Client: The target is a bacterial flavodoxin domain-containing protein: MRTVVIYKSKTGFTKKYAQWIAEELSADIFDISKVTINMVTAYDIIIYGGSLYAVGINGVGLITKNIDKLKDKKIVVFATGASPPRDSVISEVKGKNFTLDQQKYIKFFYLRGGFNYSKLNTFDKFLMTLLKWKIKNKKKEELTTDEIGMLAVYDKPVDFTRKKNIDEIITYVNSIMEKS

The starting design is a 75-residue minibinder: DDDGDDELSSEEVRELLIEIMRAGRRAEDDDDDDDDGSGMSLEEAKAAMIKLINDGKFNDEIFSTLIRFVFDAAS

Where do they meet?

Consultant: The binder's three helices cover a hydrophobic target surface around Phe123, Leu127 and Leu131, and its tail reaches the loops bearing Thr11 and Gly81. All structures and binding outcomes here are computed, and none has been measured. Substitutions are always in the binder, and the residues they touch are the target's.

Client: The first round makes Asp30Gly, Arg68Glu and Ala74Val. What happens?

Consultant: Asp30 grazes target Lys8, and Arg68 grazes Ser83 and Asp146. Ala74, in the tail, rests on Phe115 and Leu120 and shares a backbone hydrogen bond with Asn116. Predicted affinity falls, so the starting design stays. Val74 trades that bond for one to Thr11, while Glu68 sits near target Glu92, where repulsion may contribute.

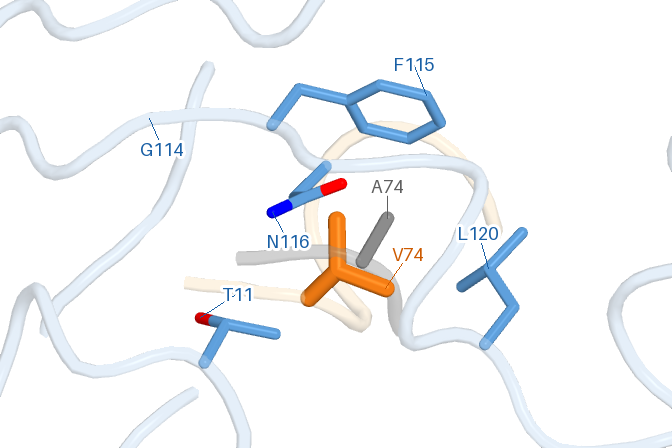
Ala74Val near target Thr11, Phe115 and Leu120, with the old side chain gray, the new one orange and target residues blue. Throughout, dashed lines are the polar contacts of just the one model drawn; a bond that most other predictions lack is treated as absent in the text.

Client: What about Asp30Gly with Phe71Met?

Consultant: Phe71, in helix 3, lies against target Phe115, Met128, Met150 and Val153, and Asp30 only brushes Lys8. The pair is computed to be favorable and becomes the best design so far. Gly30 has no lasting partner and Met71 keeps only Phe115, so the contacts do not explain the gain.

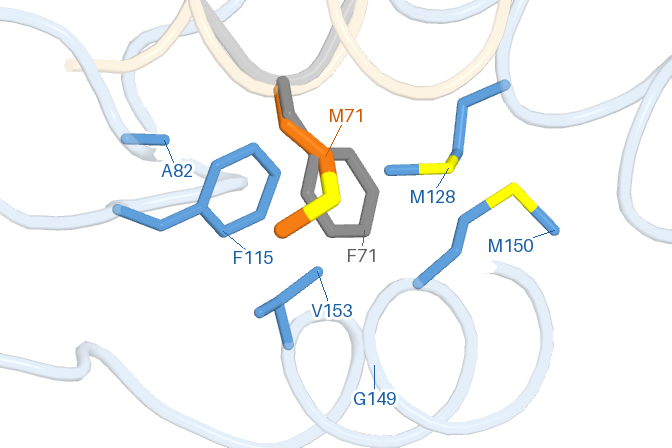
Phe71Met among target Phe115, Met128, Met150 and Val153.

Client: On that design, Ile20Leu and Ala73Tyr?

Consultant: Ile20 skims target Phe123, while Ala73 ends helix 3 against Tyr53 and Asp124. Predicted affinity falls sharply, and both are dropped. Leu20 still only skims Phe123. Tyr73 loses Asp124, and binder Ala74 loses its bond to Asn116, suggesting that the ring displaces the tail.

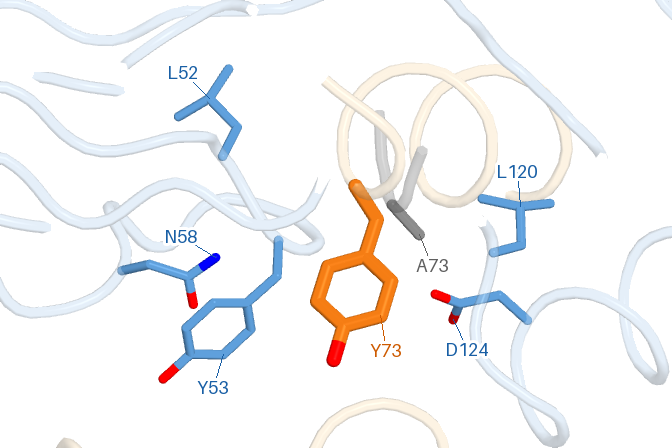
Ala73Tyr beside target Tyr53 and Asp124.

Client: How do Asp35Lys, Val70Met and Met71Leu fare?

Consultant: Asp35 is in a loop without steady contacts. Val70 nestles against target Leu127, Met128 and Leu131, and Met71 against Phe115. Predicted affinity holds level, so none is kept. Lys35 finds no partner, Leu71 retains Phe115 and Met70 adds Asp124. The hydrophobic patch apparently accepts other nonpolar side chains.

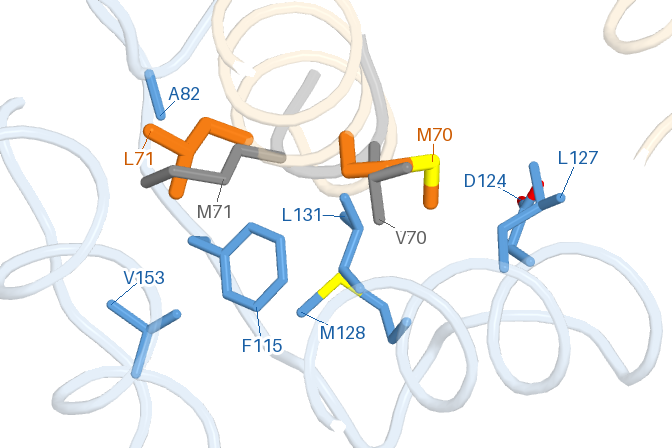
Val70Met and Met71Leu with target Phe115, Leu127, Met128 and Leu131.

Client: And Asp31Ile with Asp72Tyr?

Consultant: Asp31 has no stable partner in this model. Asp72, in helix 3, touches target Leu52 and hydrogen bonds to the Ala82 backbone. The combination is computed to be strongly unfavorable and is set aside. Ile31 stays unengaged. Tyr72 spreads across Ala54, Val55, Ser83 and Val89 and bonds to Glu92, but gives up Ala82. That small polar anchor may matter more than broad packing.

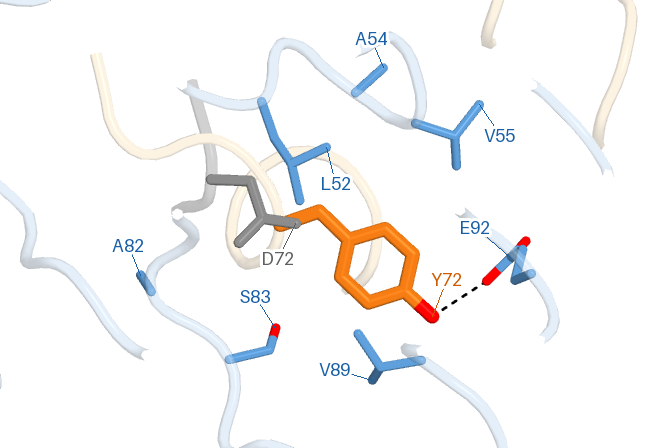
Asp72Tyr near target Leu52, Ala82, Val89 and Glu92.

Client: What follows from Arg22Ser, Glu28Gln, Leu66Phe and Ser75Asp?

Consultant: In helix 1, Arg22 bonds to the backbone of target Ala54, and Glu28 to Thr122 and Phe123. Leu66 touches Leu131. The terminal Ser75 lies on Gly81 and Ala82, its backbone bonded to Thr11. There is a large fall in predicted affinity, and nothing carries forward. Phe66 adds Leu127 and Asp75 bonds to Thr80 and Gly114, but Ser22 and Gln28 lose their hydrogen bonds. Those losses could be responsible, as could the extra charge in the tail.

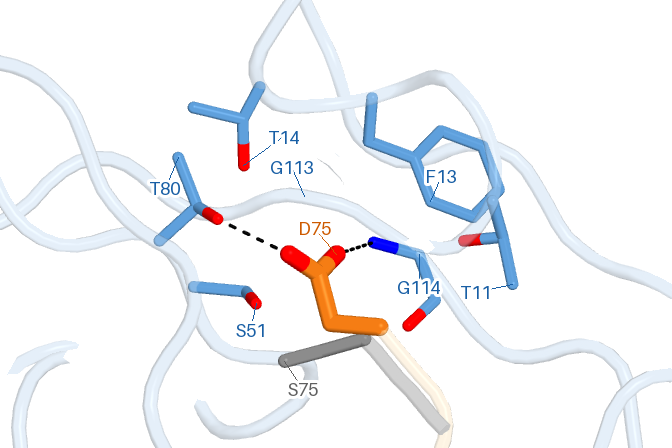
Ser75Asp near target Thr11, Thr80 and Gly114.

Client: Suppose we take Asp29Lys, Ile67Val and Asp72Leu.

Consultant: Asp29 just reaches target Asn121. Ile67 meets Leu131, Asp146, Glu147 and Met150, and Asp72 holds the Ala82 backbone. Predicted affinity falls steeply, so all are discarded. Lys29 has no steady contact, and Val67 keeps the same neighbors. Leu72 touches Leu52 and Ala54, but its side chain cannot hydrogen bond. Losing the Ala82 bond is a plausible cause shared with Tyr72.

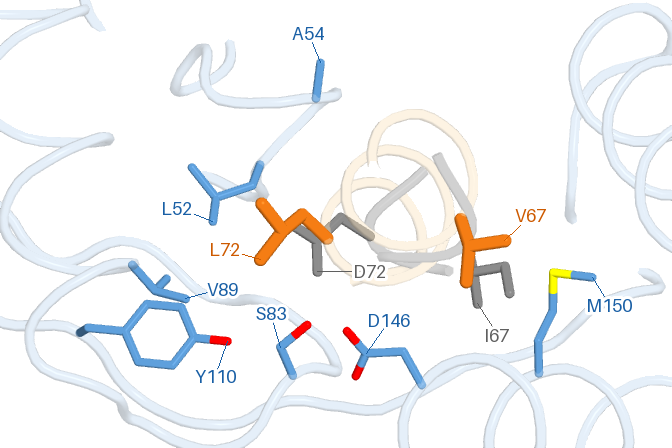
Asp72Leu and Ile67Val with target Leu52, Ala54, Asp146 and Met150.

Client: What do Leu42Phe, Met71Glu and Ala74Asp do?

Consultant: Leu42, in helix 2, leans on target Phe123, and Met71 on Phe115. Ala74 contacts Phe115, Asn116 and Leu120. The computed effect is neutral, leaving the best design so far in place. Phe42 adds Thr122 and Glu71 still touches Phe115. Asp74 moves to bond with Thr11, Leu52 and Asn58, though it nears the like-charged Asp124. The tail may accommodate the charge by rearranging.

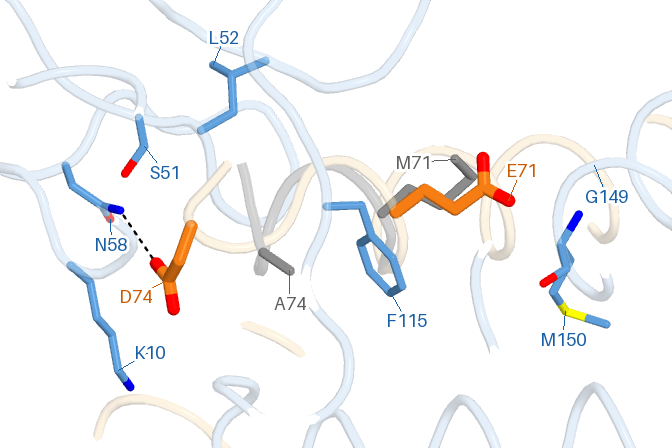
Ala74Asp and Met71Glu near target Leu52, Asn58 and Phe115, with the old binder laid onto the new pose.

Client: How about Asp29His, Ile50Thr, Ser64Asp and Ala74Tyr?

Consultant: Asp29 brushes target Asn121, Ile50 rests on Phe126, Ser64 bonds to Asp146, and Ala74 sits by Phe115, Asn116 and Leu120. This set is computed to be highly unfavorable and goes no further. His29 and Thr50 make little contact, while Tyr74 gains bonds to Asn121 and Asp124. Asp64 bonds to Thr144 but faces the acidic Asp146 and Glu147, making repulsion one suspect.

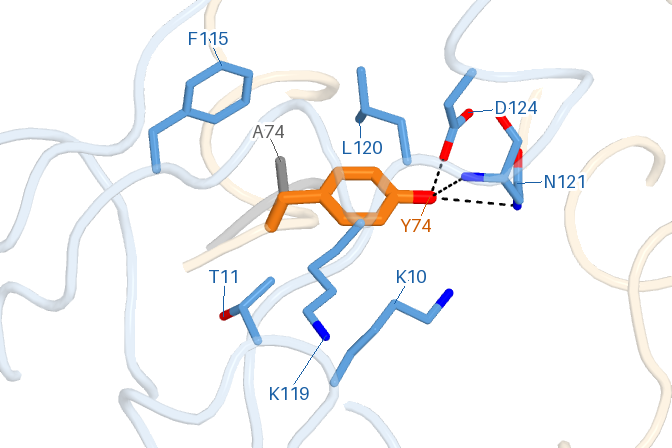
Ala74Tyr among target Phe115, Leu120, Asn121 and Asp124.

Client: What of Glu28Asp with Met71Leu?

Consultant: Glu28 touches target Asn121 and bonds to Thr122 and the Phe123 backbone, while Met71 contacts Phe115. Predicted affinity is essentially unchanged, and neither is adopted. Leu71 keeps Phe115, and Asp28 preserves the backbone bonds. A shorter carboxylate seems able to accept the same hydrogen bonds at the start of this target helix.

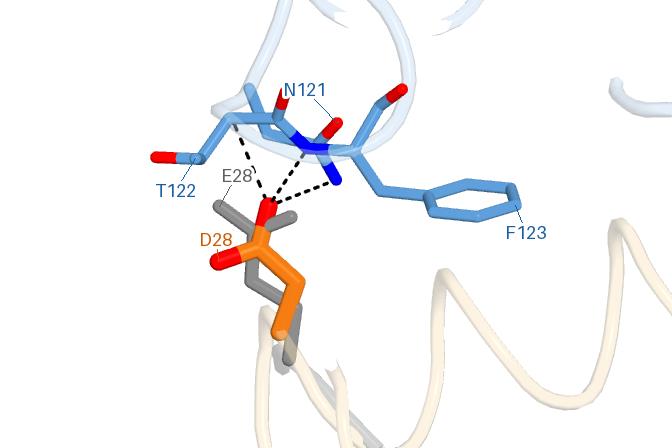
Glu28Asp beside target Asn121, Thr122 and Phe123.

Client: And those two together with Glu15Asp?

Consultant: Glu15, in helix 1, forms a salt bridge with target Lys96, and Glu28 and Met71 start as before. Predicted affinity again stays about the same, so nothing is retained. Asp28 and Leu71 repeat their contacts, while Asp15 loses the bridge, which therefore appears dispensable.

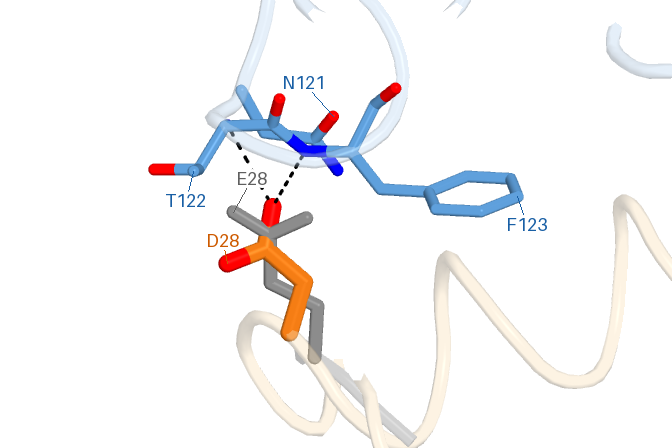
Glu28Asp with target Asn121, Thr122 and Phe123, in the variant carrying Glu15Asp.

Client: Where do Ile50Met and Ser64Ala lead?

Consultant: Ile50, in helix 2, touches target Phe126, and Ser64, in helix 3, bonds to Asp146. The pair is computed to make little difference and is left behind. Met50 extends to Leu130, and Ala64 touches Asp146 without bonding. Either both changes matter little or they cancel.

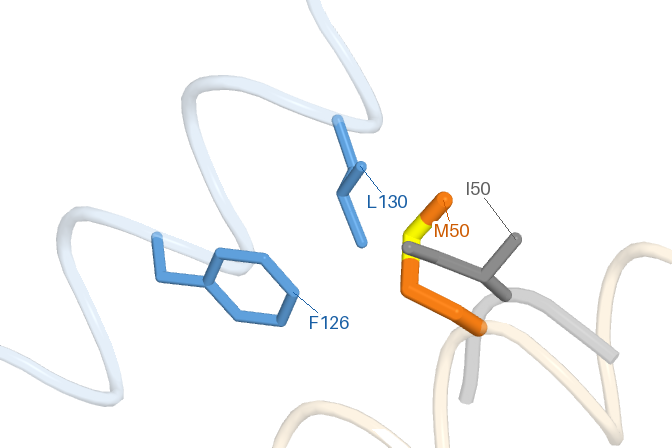
Ile50Met against target Phe126 and Leu130.

Client: Consider Arg25Gln, Ala45Ser, Leu66Phe and Ser75Gln.

Consultant: Arg25, in helix 1, touches target Tyr53 and bonds to Asn58, close to the positive Lys10. Ala45 meets Phe123, Leu66 meets Leu131, and Ser75 contacts Thr11, Gly81 and Ala82. Predicted affinity rises, and all four enter the best design so far.

Gln25 replaces the like-charge pairing with a hydrogen bond to Lys10. Ser45 keeps Phe123 and Phe66 adds Leu127. Gln75 bonds to Gly114, and its backbone bonds to Ser9, Gly12, Phe13 and Thr14. Less repulsion and a better-seated tail probably help, though no substitution is isolated.

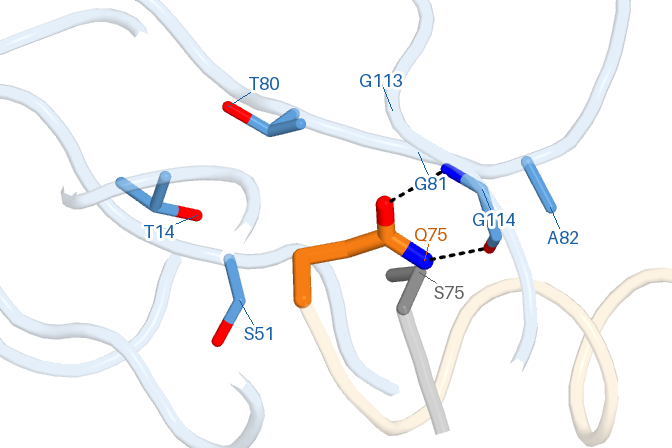
Ser75Gln among target Thr14, Ser51, Thr80, Gly81 and Gly114.

Client: From there, Asp31Leu, Arg68Glu and Gln75Arg?

Consultant: Asp31 now forms a salt bridge with target Lys8, Arg68 grazes Ser83 and Asp146, and Gln75 holds its network of bonds. Predicted affinity falls a long way, and the previous design stands. Leu31 loses the bridge, although Glu68 gains one with Arg86. Arg75 bonds to Thr11 and Thr80 instead of the Gln75 partners, so the long, charged side chain may unseat the tail.

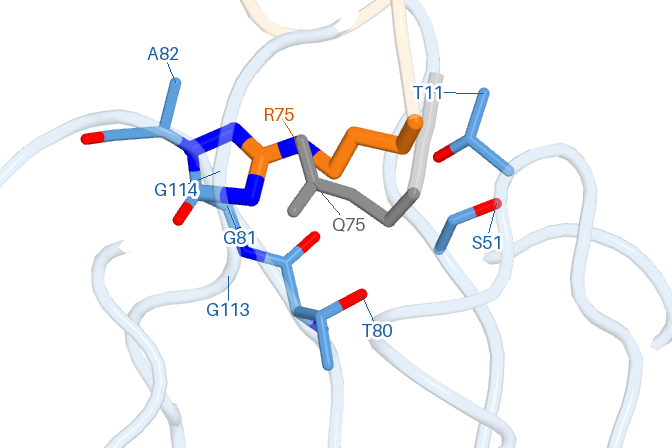
Gln75Arg near target Thr11, Thr80 and Gly114.

Client: What happens with Phe66Gln, Val70Asp and Ala73Arg?

Consultant: All three are in helix 3. Phe66 and Val70 cover target Leu127 and Leu131, Val70 also touches Met128, and Ala73 meets Tyr53. The trio is computed to be severely unfavorable and is rejected. The model cannot place this binder reliably, so its contacts are unknown. Burying polar and charged groups against a hydrophobic surface is a likely problem, and Arg73 may be too bulky.

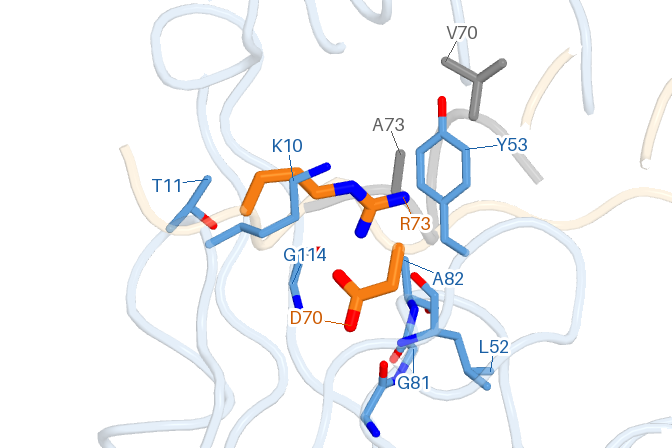
Val70Asp and Ala73Arg near target Leu52, Tyr53 and Gly81, with the variant laid onto the earlier design's pose.

Client: And Lys46Met, Ile50Thr and Phe63Leu?

Consultant: In helix 2, Lys46 lies across target Phe123 and Phe126, and Ile50 against Phe126 and Leu130. Phe63, in helix 3, touches Leu131 and Lys134. Predicted affinity rises, and all three are kept. Met46 covers the same rings without a charge, which may suit them better. Thr50 makes only glancing contact and Leu63 keeps just Lys134, while binder Arg68 gains a salt bridge with target Glu92. The credit cannot be divided.

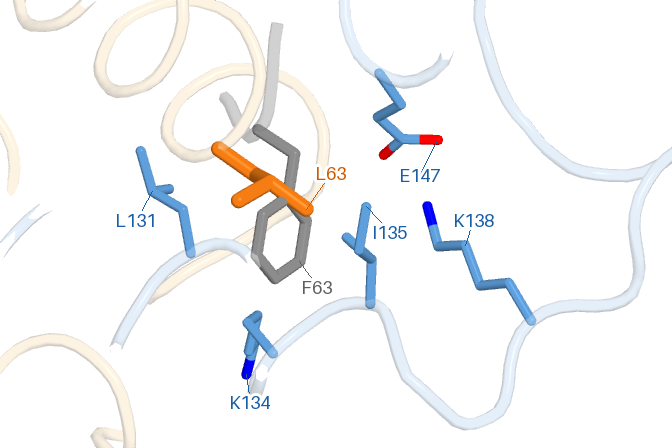
Phe63Leu near target Leu131 and Lys134.

Client: Which design is best overall?

Consultant: That one, with a confidently modelled interface and predicted affinity far above the start. It carries Arg25Gln, Asp30Gly, Ala45Ser, Lys46Met, Ile50Thr, Phe63Leu, Leu66Phe, Phe71Met and Ser75Gln.

Its sequence is: DDDGDDELSSEEVRELLIEIMRAGQRAEDGDDDDDDGSGMSLEESMAAMTKLINDGKFNDEILSTFIRFVMDAAQ

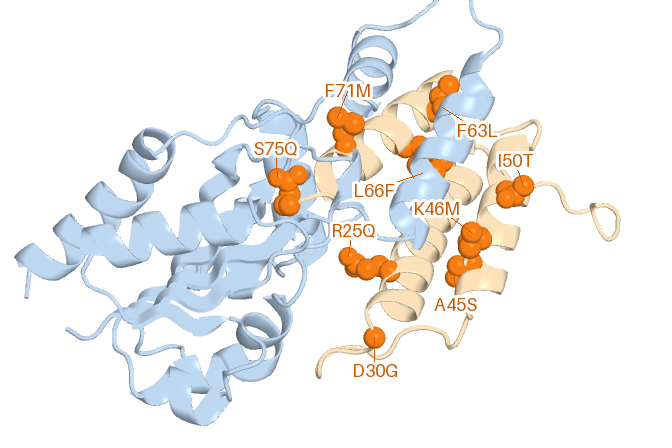
The final complex, with the target pale blue, the binder pale orange and side chains that differ from the start as orange spheres.

Client: So what does this target want from a binder?

Consultant: The predictions favor nonpolar side chains at binder positions 21, 42, 46, 49, 66, 67 and 70, covering the target surface from Phe123 to Leu131. Position 71 tolerates methionine, leucine and even glutamate. Around that core, they favor glutamine at 25 beside target Lys10, an acid at 28 for the Thr122 and Phe123 backbone, aspartate at 72 for Ala82, alanine at 73, and glutamine at 75 to seat the tail.

They argue against bulky replacements at 72 and 73, polar groups at 66 and 70, a charged side chain at 75, and acids at 64 or 68, near the target's own acids. Because the substitutions came in groups, each of these preferences is an inference.